The target is a DUF2299 domain-containing protein from Thermoprotei: MEEEYIDVHEGGREYWLQKIADHIKLRGFRYEAHGDNIRIILERGVTIDFGSEPEGLCFYSRVMLPSGDDHDEINDYISDMSIFIKIASIMPRPVSYVVDESMSDYKILNMKRCFKSFEEVINVIDRLYDHFSQEGRNTSE

The starting binder is a nanobody (VHH): QVQLVESGGGLVQPGRSLRLSCAASGYTVGYYHNAWYRQAPGKQRELVASISVRGGIKYADSVKGRFTISRDNGKNTVYLQMNSLKPEDTAVYYCNVDMGLYWGQGTQVTVSS

Co-folded model of the target and the binder:
């Protein structure tokens, strides 16, 4: 049996992103388009981006690491990291982590997980819904 | 289509004030970390001011007390009020949203007698 890849480019980038957007809408998440990605806006401004890459359908999430020992900055980091860890706990392993040092004043911890199956992406979105539904659905101004 | 449009730069004398604006479209500034950076020729881009999702504000030591960052979620715009401008504030000022992900094209501020 040859290895079977879901070629996310066969139906075009827009096709797969639209299918992701449709499922995000079905679950009632707040979302935005960000370049070639779709972004779910979760608790306290933490986000998950979904995009089509050569290696499959990928999710991304980011958290700013503290730049010093200011108490307010550290408290914000702990709050954001708690959400980031919750996202990581729902992802099938392995998940890739990279520290981005391109900014001169802080570092960014990036999470990436790619899937070759649209069903796996849908399952991740469903797990996000189960863990974040009160924040993602009931945001008020 | 995310767009960040900076305005308000110019040539001013020392001691004067300028107000920079960063109007965002396709992007809700209130959901994200927002910052102003500046870059003088031959120098690294440096943080000037930032405002977090939760409203936490940070300033570079060199501008503290003179500059004020603010955010108007209704207008989807981030501001930098720059008072008591000095020649060393001369730089291109860049609006940044979402931790380095989106940048404006920059607006020149020149402080010269």
């Amino acid at each position: 049996m040859e290895e079977e890849y879901i070629d996310v480019h066969e139906g075009g980038r827009e096709y797969w992103l639209q299918k992701i957007a449709d499922h995000i809408k079905l679950r009632g998440f707040r979302y935005e388009a960000h370049g070639d990605n779709i972004r779910i806006i979760l608790e306290r401004g933490v986000t998950i981006d979904f995009g089509s890459e050569p290696e499959g359908l990928c999710f991304y999430s980011r958290v700013m690491l503290p730049s010093g020992d200011d108490h307010d900055e550290i408290n914000d980091y702990i709050s954001d990291m708690s959400i980031f860890i919750k996202i990581a706990s729902i992802m099938p392993r392995p998940v890739s982590y990279v520290v981005d040092e391109s900014m001169s004043d802080y570092k960014i911890l990036n999470m990436k997980r790619c899937f070759k199956s649209f069903e796996e992406v849908i399952n991740v979105i469903d797990r996000l819904y189960d863990h974040f539904s009160q924040e993602g659905r009931n945001t008020s101004e | 289509q995310v767009q960040l449009v900076e305005s308000g730069g110019g040539l001013v004398q020392p001691g004067r004030s300028l107000r920079l604006s960063c109007a965002a479209s396709g992007y809700t500034v209130g959901y994200y970390h927002n910052a102003w950076y500046r870059q003088a020729p031959g120098k690294q881009r440096e943080l000037v001011a930032s405002i977090s999702v939760r409203g936490g504000i940070k300033y570079a030591d060199s501008v503290k007390g003179r500059f004020t960052i603010s955010r108007d979620n209704g207008k989807n715009t981030v501001y930098l009020q720059m008072n008591s401008l000095k020649p060393e504030d001369t730089a291109v000022y860049y609006c940044n949203v979402d931790m380095g992900l989106y940048w404006g094209q920059g607006t020149q501020v020149t402080v010269s007698s």

The site spans several target strands, where basic R39 and R62 mix with acidic E32 and D49, the ring of H34, and hydrophobic M64 and I108. Loops contribute R30, E43, R44, D70 and M103, and a helical stretch presents acidic D72, E73, D76 and D80. Residues are numbered sequentially along each chain, without an antibody numbering scheme.

All structures and binding effects here are model predictions, so experiments could tell a different story. Each step modifies the incumbent, the best design so far, and is judged against it.

## Step 1: R54K

R54K, in the binder's CDR2, is predicted to impair binding. Arginine forms salt bridges with target D76 and D80 and a hydrogen bond to the backbone of R44. Lysine loses these and only grazes R44. Since the charge is unchanged, arginine's longer reach and broad hydrogen-bonding head probably make the difference. The starting design stays.

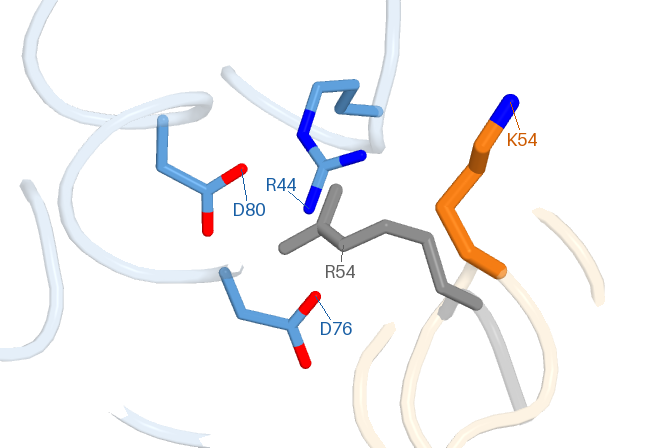
R54K beside target R44, D76 and D80, with the old side chain in gray, the new one in orange and target residues in blue. Throughout, dashed lines are the polar contacts of just the one model drawn; only those that persist from model to model count as bonds in the text.

## Step 2: Y102F

With Y102F in CDR3, the nanobody is less likely to bind, by the model. Both rings rest against target H34, but phenylalanine lacks the hydroxyl and loses the hydrogen bond to it. New contacts from binder V2 and T28 apparently do not compensate, and tyrosine stays.

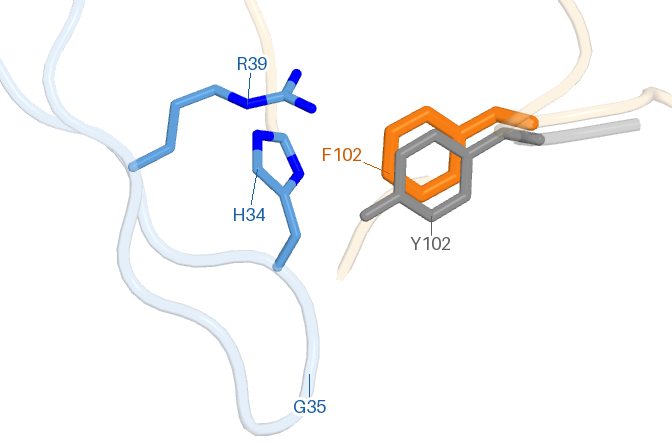
Y102F with target H34, G35 and R39.

## Step 3: G56H

G56H, in CDR2, is predicted to boost binding. Glycine has no lasting contact with the target, whereas histidine hydrogen-bonds to D70 and lies against D72 and E73. A polar ring that can donate hydrogen bonds plausibly suits this acidic patch. This design becomes the incumbent.

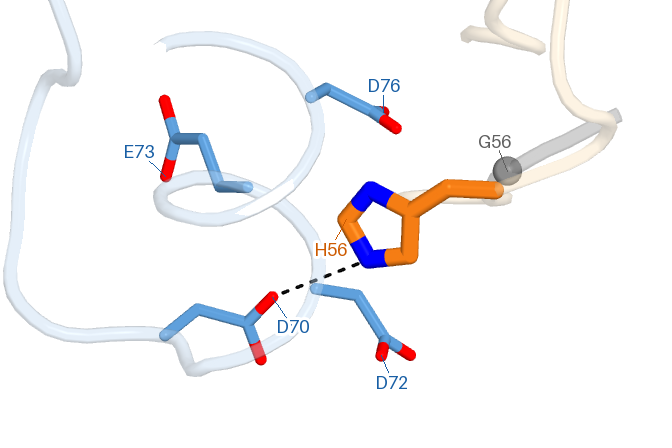
G56H with target D70, D72, E73 and D76.

## Step 4: Y32L

The CDR1 substitution Y32L is predicted to destabilize the complex. Tyrosine hydrogen-bonds to target E32 and H34 and leans on R39. Leucine, with neither ring nor hydroxyl, only brushes R39, and binder Y102 also loses its hold on H34. An aliphatic side chain seems a poor match for this polar surface, so it is dropped.

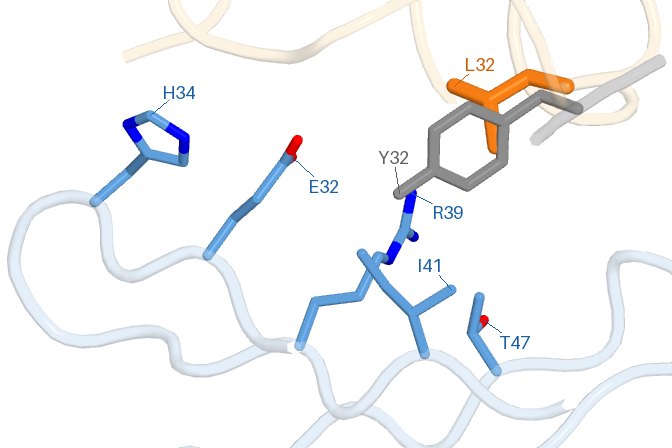
Y32L among target E32, H34, R39, I41 and T47.

## Step 5: G26N

G26N, in CDR1, is predicted to be tolerated, with no clear gain. Glycine skims target E32, A33 and H34, and asparagine skims only E32. Binder Y27 and Y32 pick up contacts, but the new side chain finds no firm partner. The incumbent keeps its glycine.

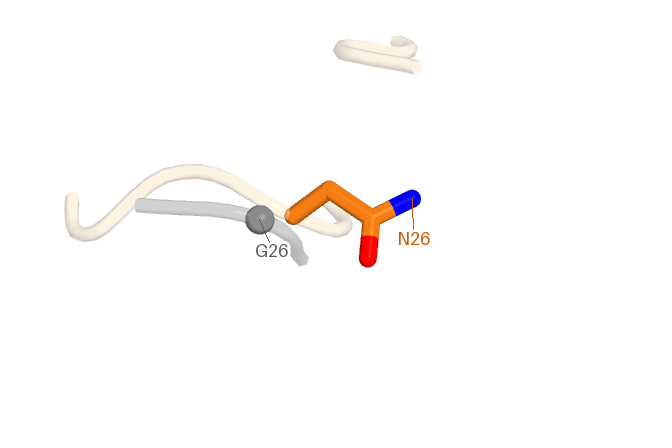
G26N, with no target residue near enough to be drawn.

## Step 6: L101R

L101R, in CDR3, is predicted to improve binding. Leucine hardly reaches target R39 and R62, while arginine packs against both and forms a salt bridge with D49. Bringing positive charges together can be costly, but arginine's flat head can stack on others, and the acidic partner probably offsets the repulsion. Binder Y102 also gains a hydrogen bond to target R39. The substitution is carried forward.

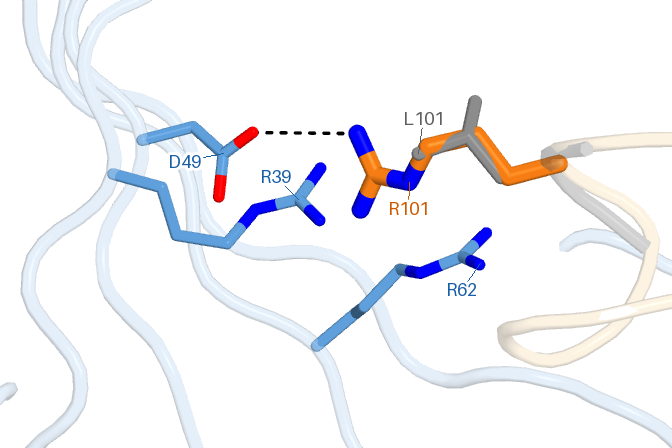
L101R with target R39, D49 and R62.

## Step 7: V53W

Predicted binding is essentially unchanged by V53W in CDR2. Valine sits against target R44 and G45, while tryptophan covers E43 and R44 and hydrogen-bonds to D80. Elsewhere, binder M99 gains packing, but V2, T28 and Y31 give up contacts. The gains and losses may cancel, and the incumbent stands.

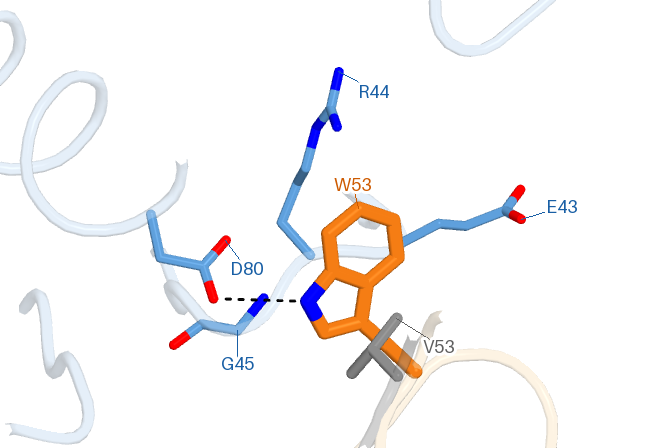
V53W beside target E43, R44, G45 and D80.

## Step 8: D98S

D98S, in CDR3, is predicted to be severely damaging. Aspartate forms salt bridges with target R39 and R62, which neutral serine cannot replace. The model cannot place this variant reliably, so there are no new contacts to interpret. Loss of the countercharge for these arginines is a likely cause, and D98 stays.

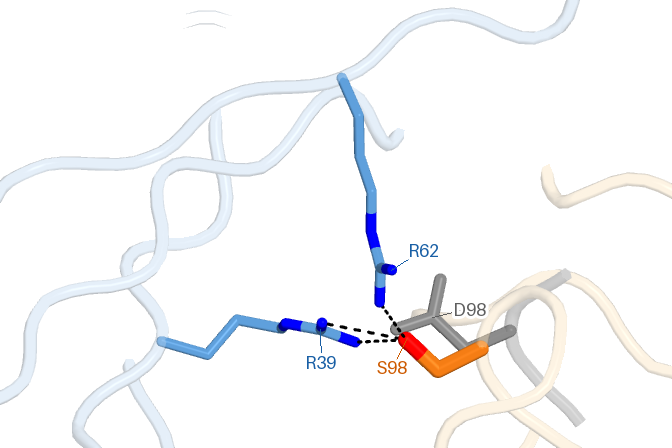
D98S with target R39 and R62.

## Step 9: V29I+V53W+Y102N

V29I+V53W+Y102N, one substitution in each CDR, is predicted to be advantageous. W53 packs against target E43, R44 and D76, where valine met R44 and G45. Position 29 makes no steady target contact before or after, and N102 gives up tyrosine's hydrogen bonds to target H34 and R39. Elsewhere, binder L47 gains a backbone hydrogen bond to target S104, while binder Y32 lets go of R39.

These contacts do not clearly explain the gain. V53W alone makes little difference, and the other two are not tested separately, so the credit belongs to the combination. All three enter the incumbent.

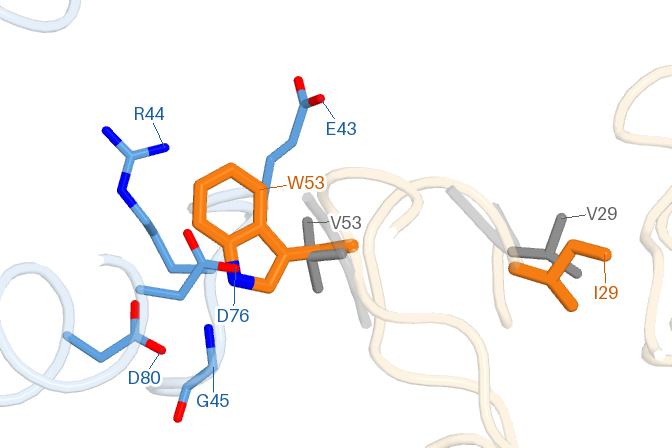
V53W and V29I, with target E43, R44, G45, D76 and D80.

## Step 10: G26R

G26R, in CDR1, is predicted to diminish binding sharply. In this incumbent, the glycine backbone hydrogen-bonds to target H34. Arginine loses that bond and merely grazes E32, while its binder neighbours Y27 and T28 also lose contacts. A bulky residue may disturb a loop shape that glycine allows, and the substitution is discarded.

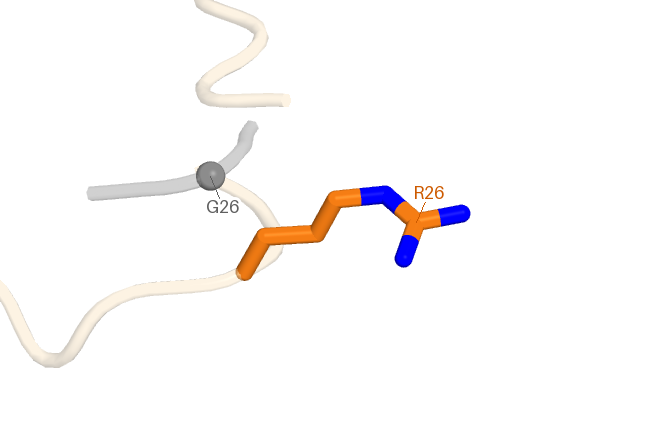
G26R, with no target residue within drawing range.

## Step 11: D98W

By the model, D98W in CDR3 makes the nanobody far less likely to bind. Tryptophan finds packing against target G45, V63, M64 and I108, but the salt bridge to R39 disappears, along with CDR1 contacts to E32 and H34. Hydrophobic contact seems no replacement for a well-placed charge here. Aspartate is retained.

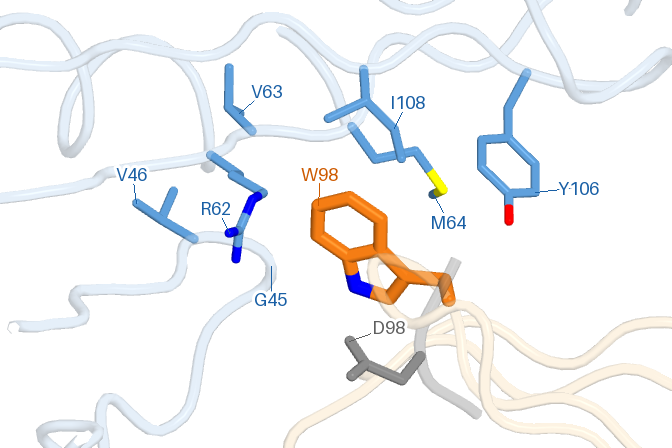
D98W, with the old binder laid onto the new pose, near target G45, R62, V63, M64 and I108.

## Step 12: R54V

R54V, in CDR2, is predicted to destabilize the complex greatly. Arginine packs against target D76 and forms a salt bridge with it, whereas short, uncharged valine scarcely reaches it. Together with the lysine result, this suggests that the position needs arginine's shape as well as its charge. The incumbent is unchanged.

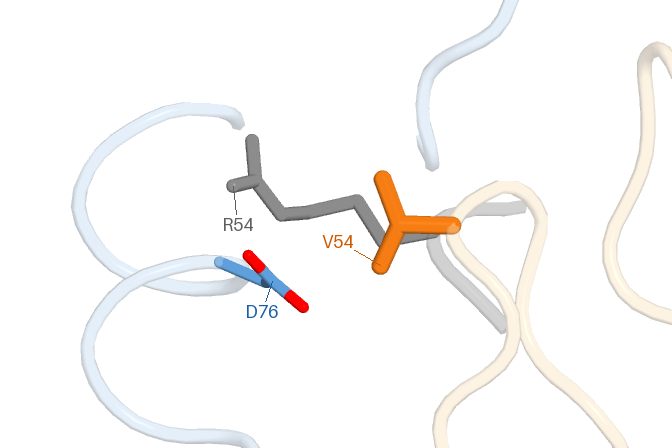
R54V beside target D76.

## Step 13: Y31D

The CDR1 substitution Y31D is predicted to be roughly neutral. Tyrosine hydrogen-bonds to target R30 and rests on I41 and E43, while aspartate forms salt bridges with R30 and R44. This corner appears to accept either aromatic packing or charge pairing. With no clear advantage to switching, tyrosine remains.

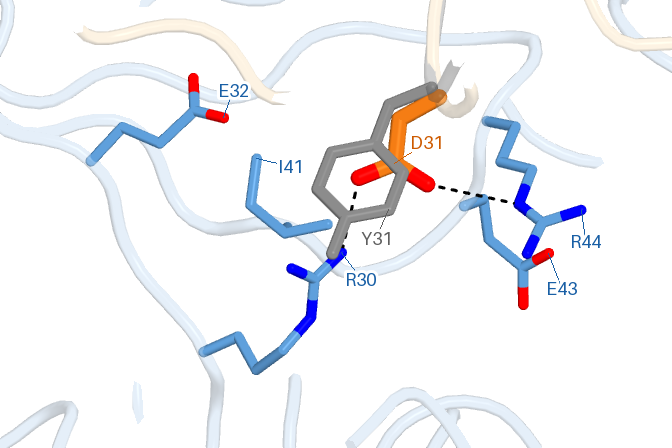
Y31D among target R30, E32, I41, E43 and R44.

## Step 14: R101E

R101E reverses a charge in CDR3 and is predicted to impair binding heavily. Glutamate forms a salt bridge with target R62, but arginine's bridge to D49 is gone, as are backbone hydrogen bonds from binder G26 and L47. An acid looks attractive near two target arginines, yet the binder already supplies D98. A second one may compete with it while leaving D49 without a binder partner. R101 stays.

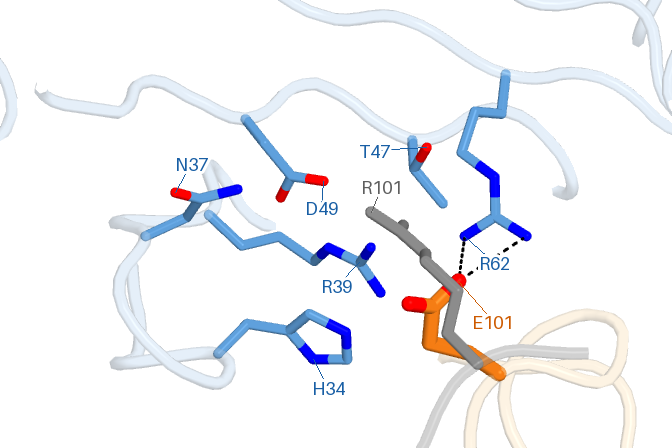
R101E with target H34, N37, R39, T47, D49 and R62.

## Step 15: Y32H+S52L+G100K

Y32H+S52L+G100K, spread across the three CDRs, is predicted to be highly damaging. In the incumbent, Y32 packs against and hydrogen-bonds to target E32, S52 has no persistent target contact, and G100 lightly touches target M103 and Y106. The variant yields no trustworthy bound structure. Losing the tyrosine or crowding either small position could be responsible, but the effects cannot be separated. None of the three is kept.

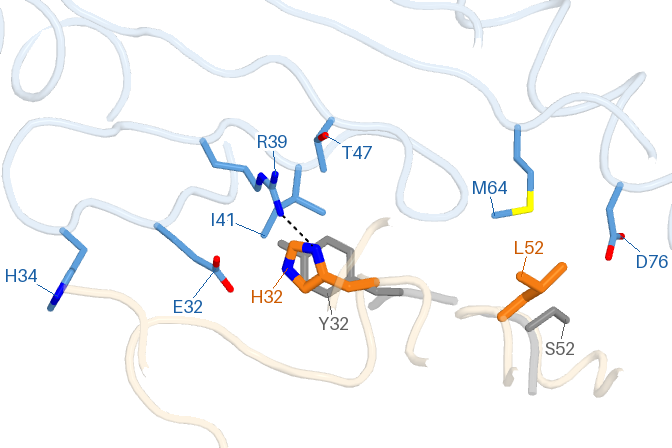
Y32H and S52L, with target residues including E32, H34, R39, M64 and D76.

## Step 16: H56Y

H56Y, in CDR2, is predicted to diminish binding. Histidine now hydrogen-bonds to target D76, while tyrosine bonds to D70 instead and packs along D70, D72 and E73. The contacts alone do not explain the decline, though the smaller ring may fit the acidic patch better. Histidine holds its place.

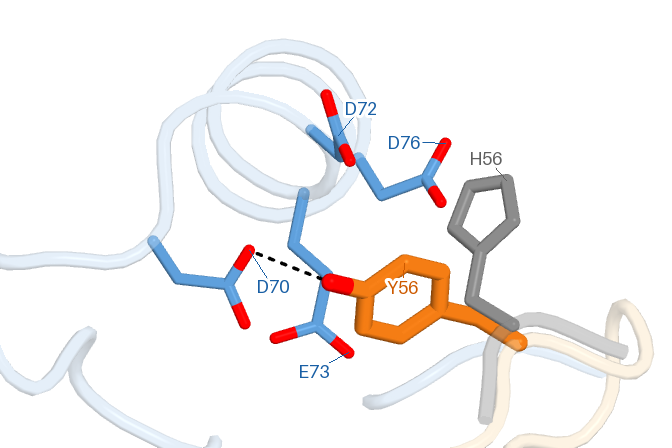
H56Y with target D70, D72, E73 and D76.

## Step 17: R101T

With R101T in CDR3, the model finds binding less likely. Threonine loses the salt bridge to target D49 and makes only glancing contact with R62. Removing the repulsion between arginines apparently does not repay the lost reach and charge pairing, so the incumbent remains.

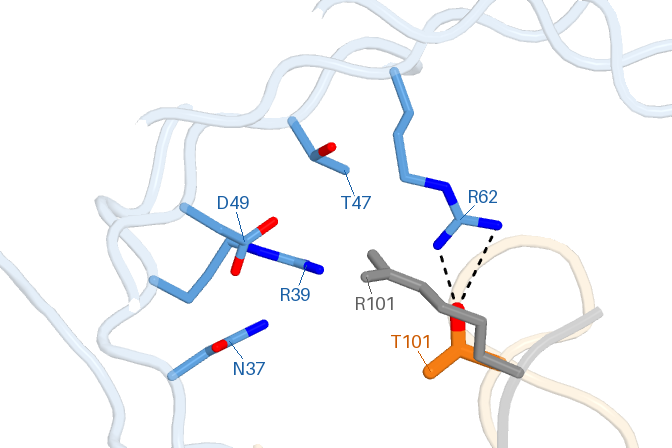
R101T with target N37, R39, T47, D49 and R62.

## The final design

The best design carries V29I+V53W+G56H+L101R+Y102N and is predicted to bind far better than the starting nanobody, with a confidently modelled interface.

Its sequence is: QVQLVESGGGLVQPGRSLRLSCAASGYTIGYYHNAWYRQAPGKQRELVASISWRGHIKYADSVKGRFTISRDNGKNTVYLQMNSLKPEDTAVYYCNVDMGRNWGQGTQVTVSS

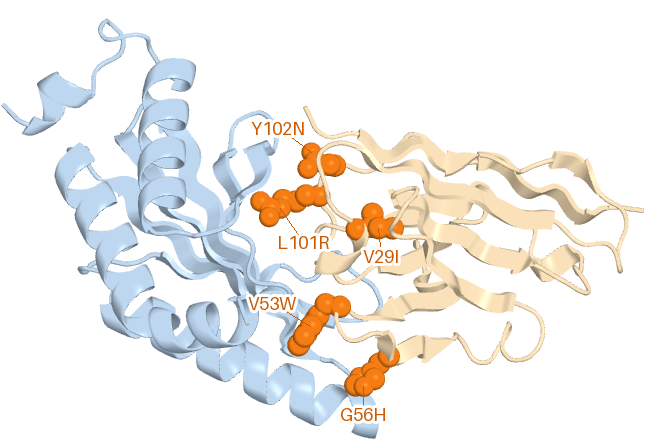
The whole final complex, with the target in pale blue, the binder in pale orange and side chains that differ from the start as orange spheres.

## What this target wants from a binder

The predictions favor a CDR3 that answers both charges on the target's strands: aspartate at binder position 98 for R39, and arginine at 101 for D49. Between them, binder M99 packs into a surface that includes target V46, M64 and I108, while framework Y37, L47 and W103 meet the target loop from M103 to D105. Those four binder residues are never varied, so their preferences remain open.

In CDR2, the model prefers arginine at 54 and histidine at 56, both facing target D76. Tryptophan at 53 is favored in company with I29 and N102, and is neutral alone. In CDR1, glycine at 26 and tyrosine at 32 engage target H34 and E32, while position 31 accepts tyrosine or aspartate.

The predictions argue against removing the binder's acid at 98, trading away the arginine at 54 (even for lysine) or at 101, and placing arginine at 26, leucine at 32 or tyrosine at 56. Across this site, they favor charges and hydrogen-bonding groups that reach specific partners over extra packing alone.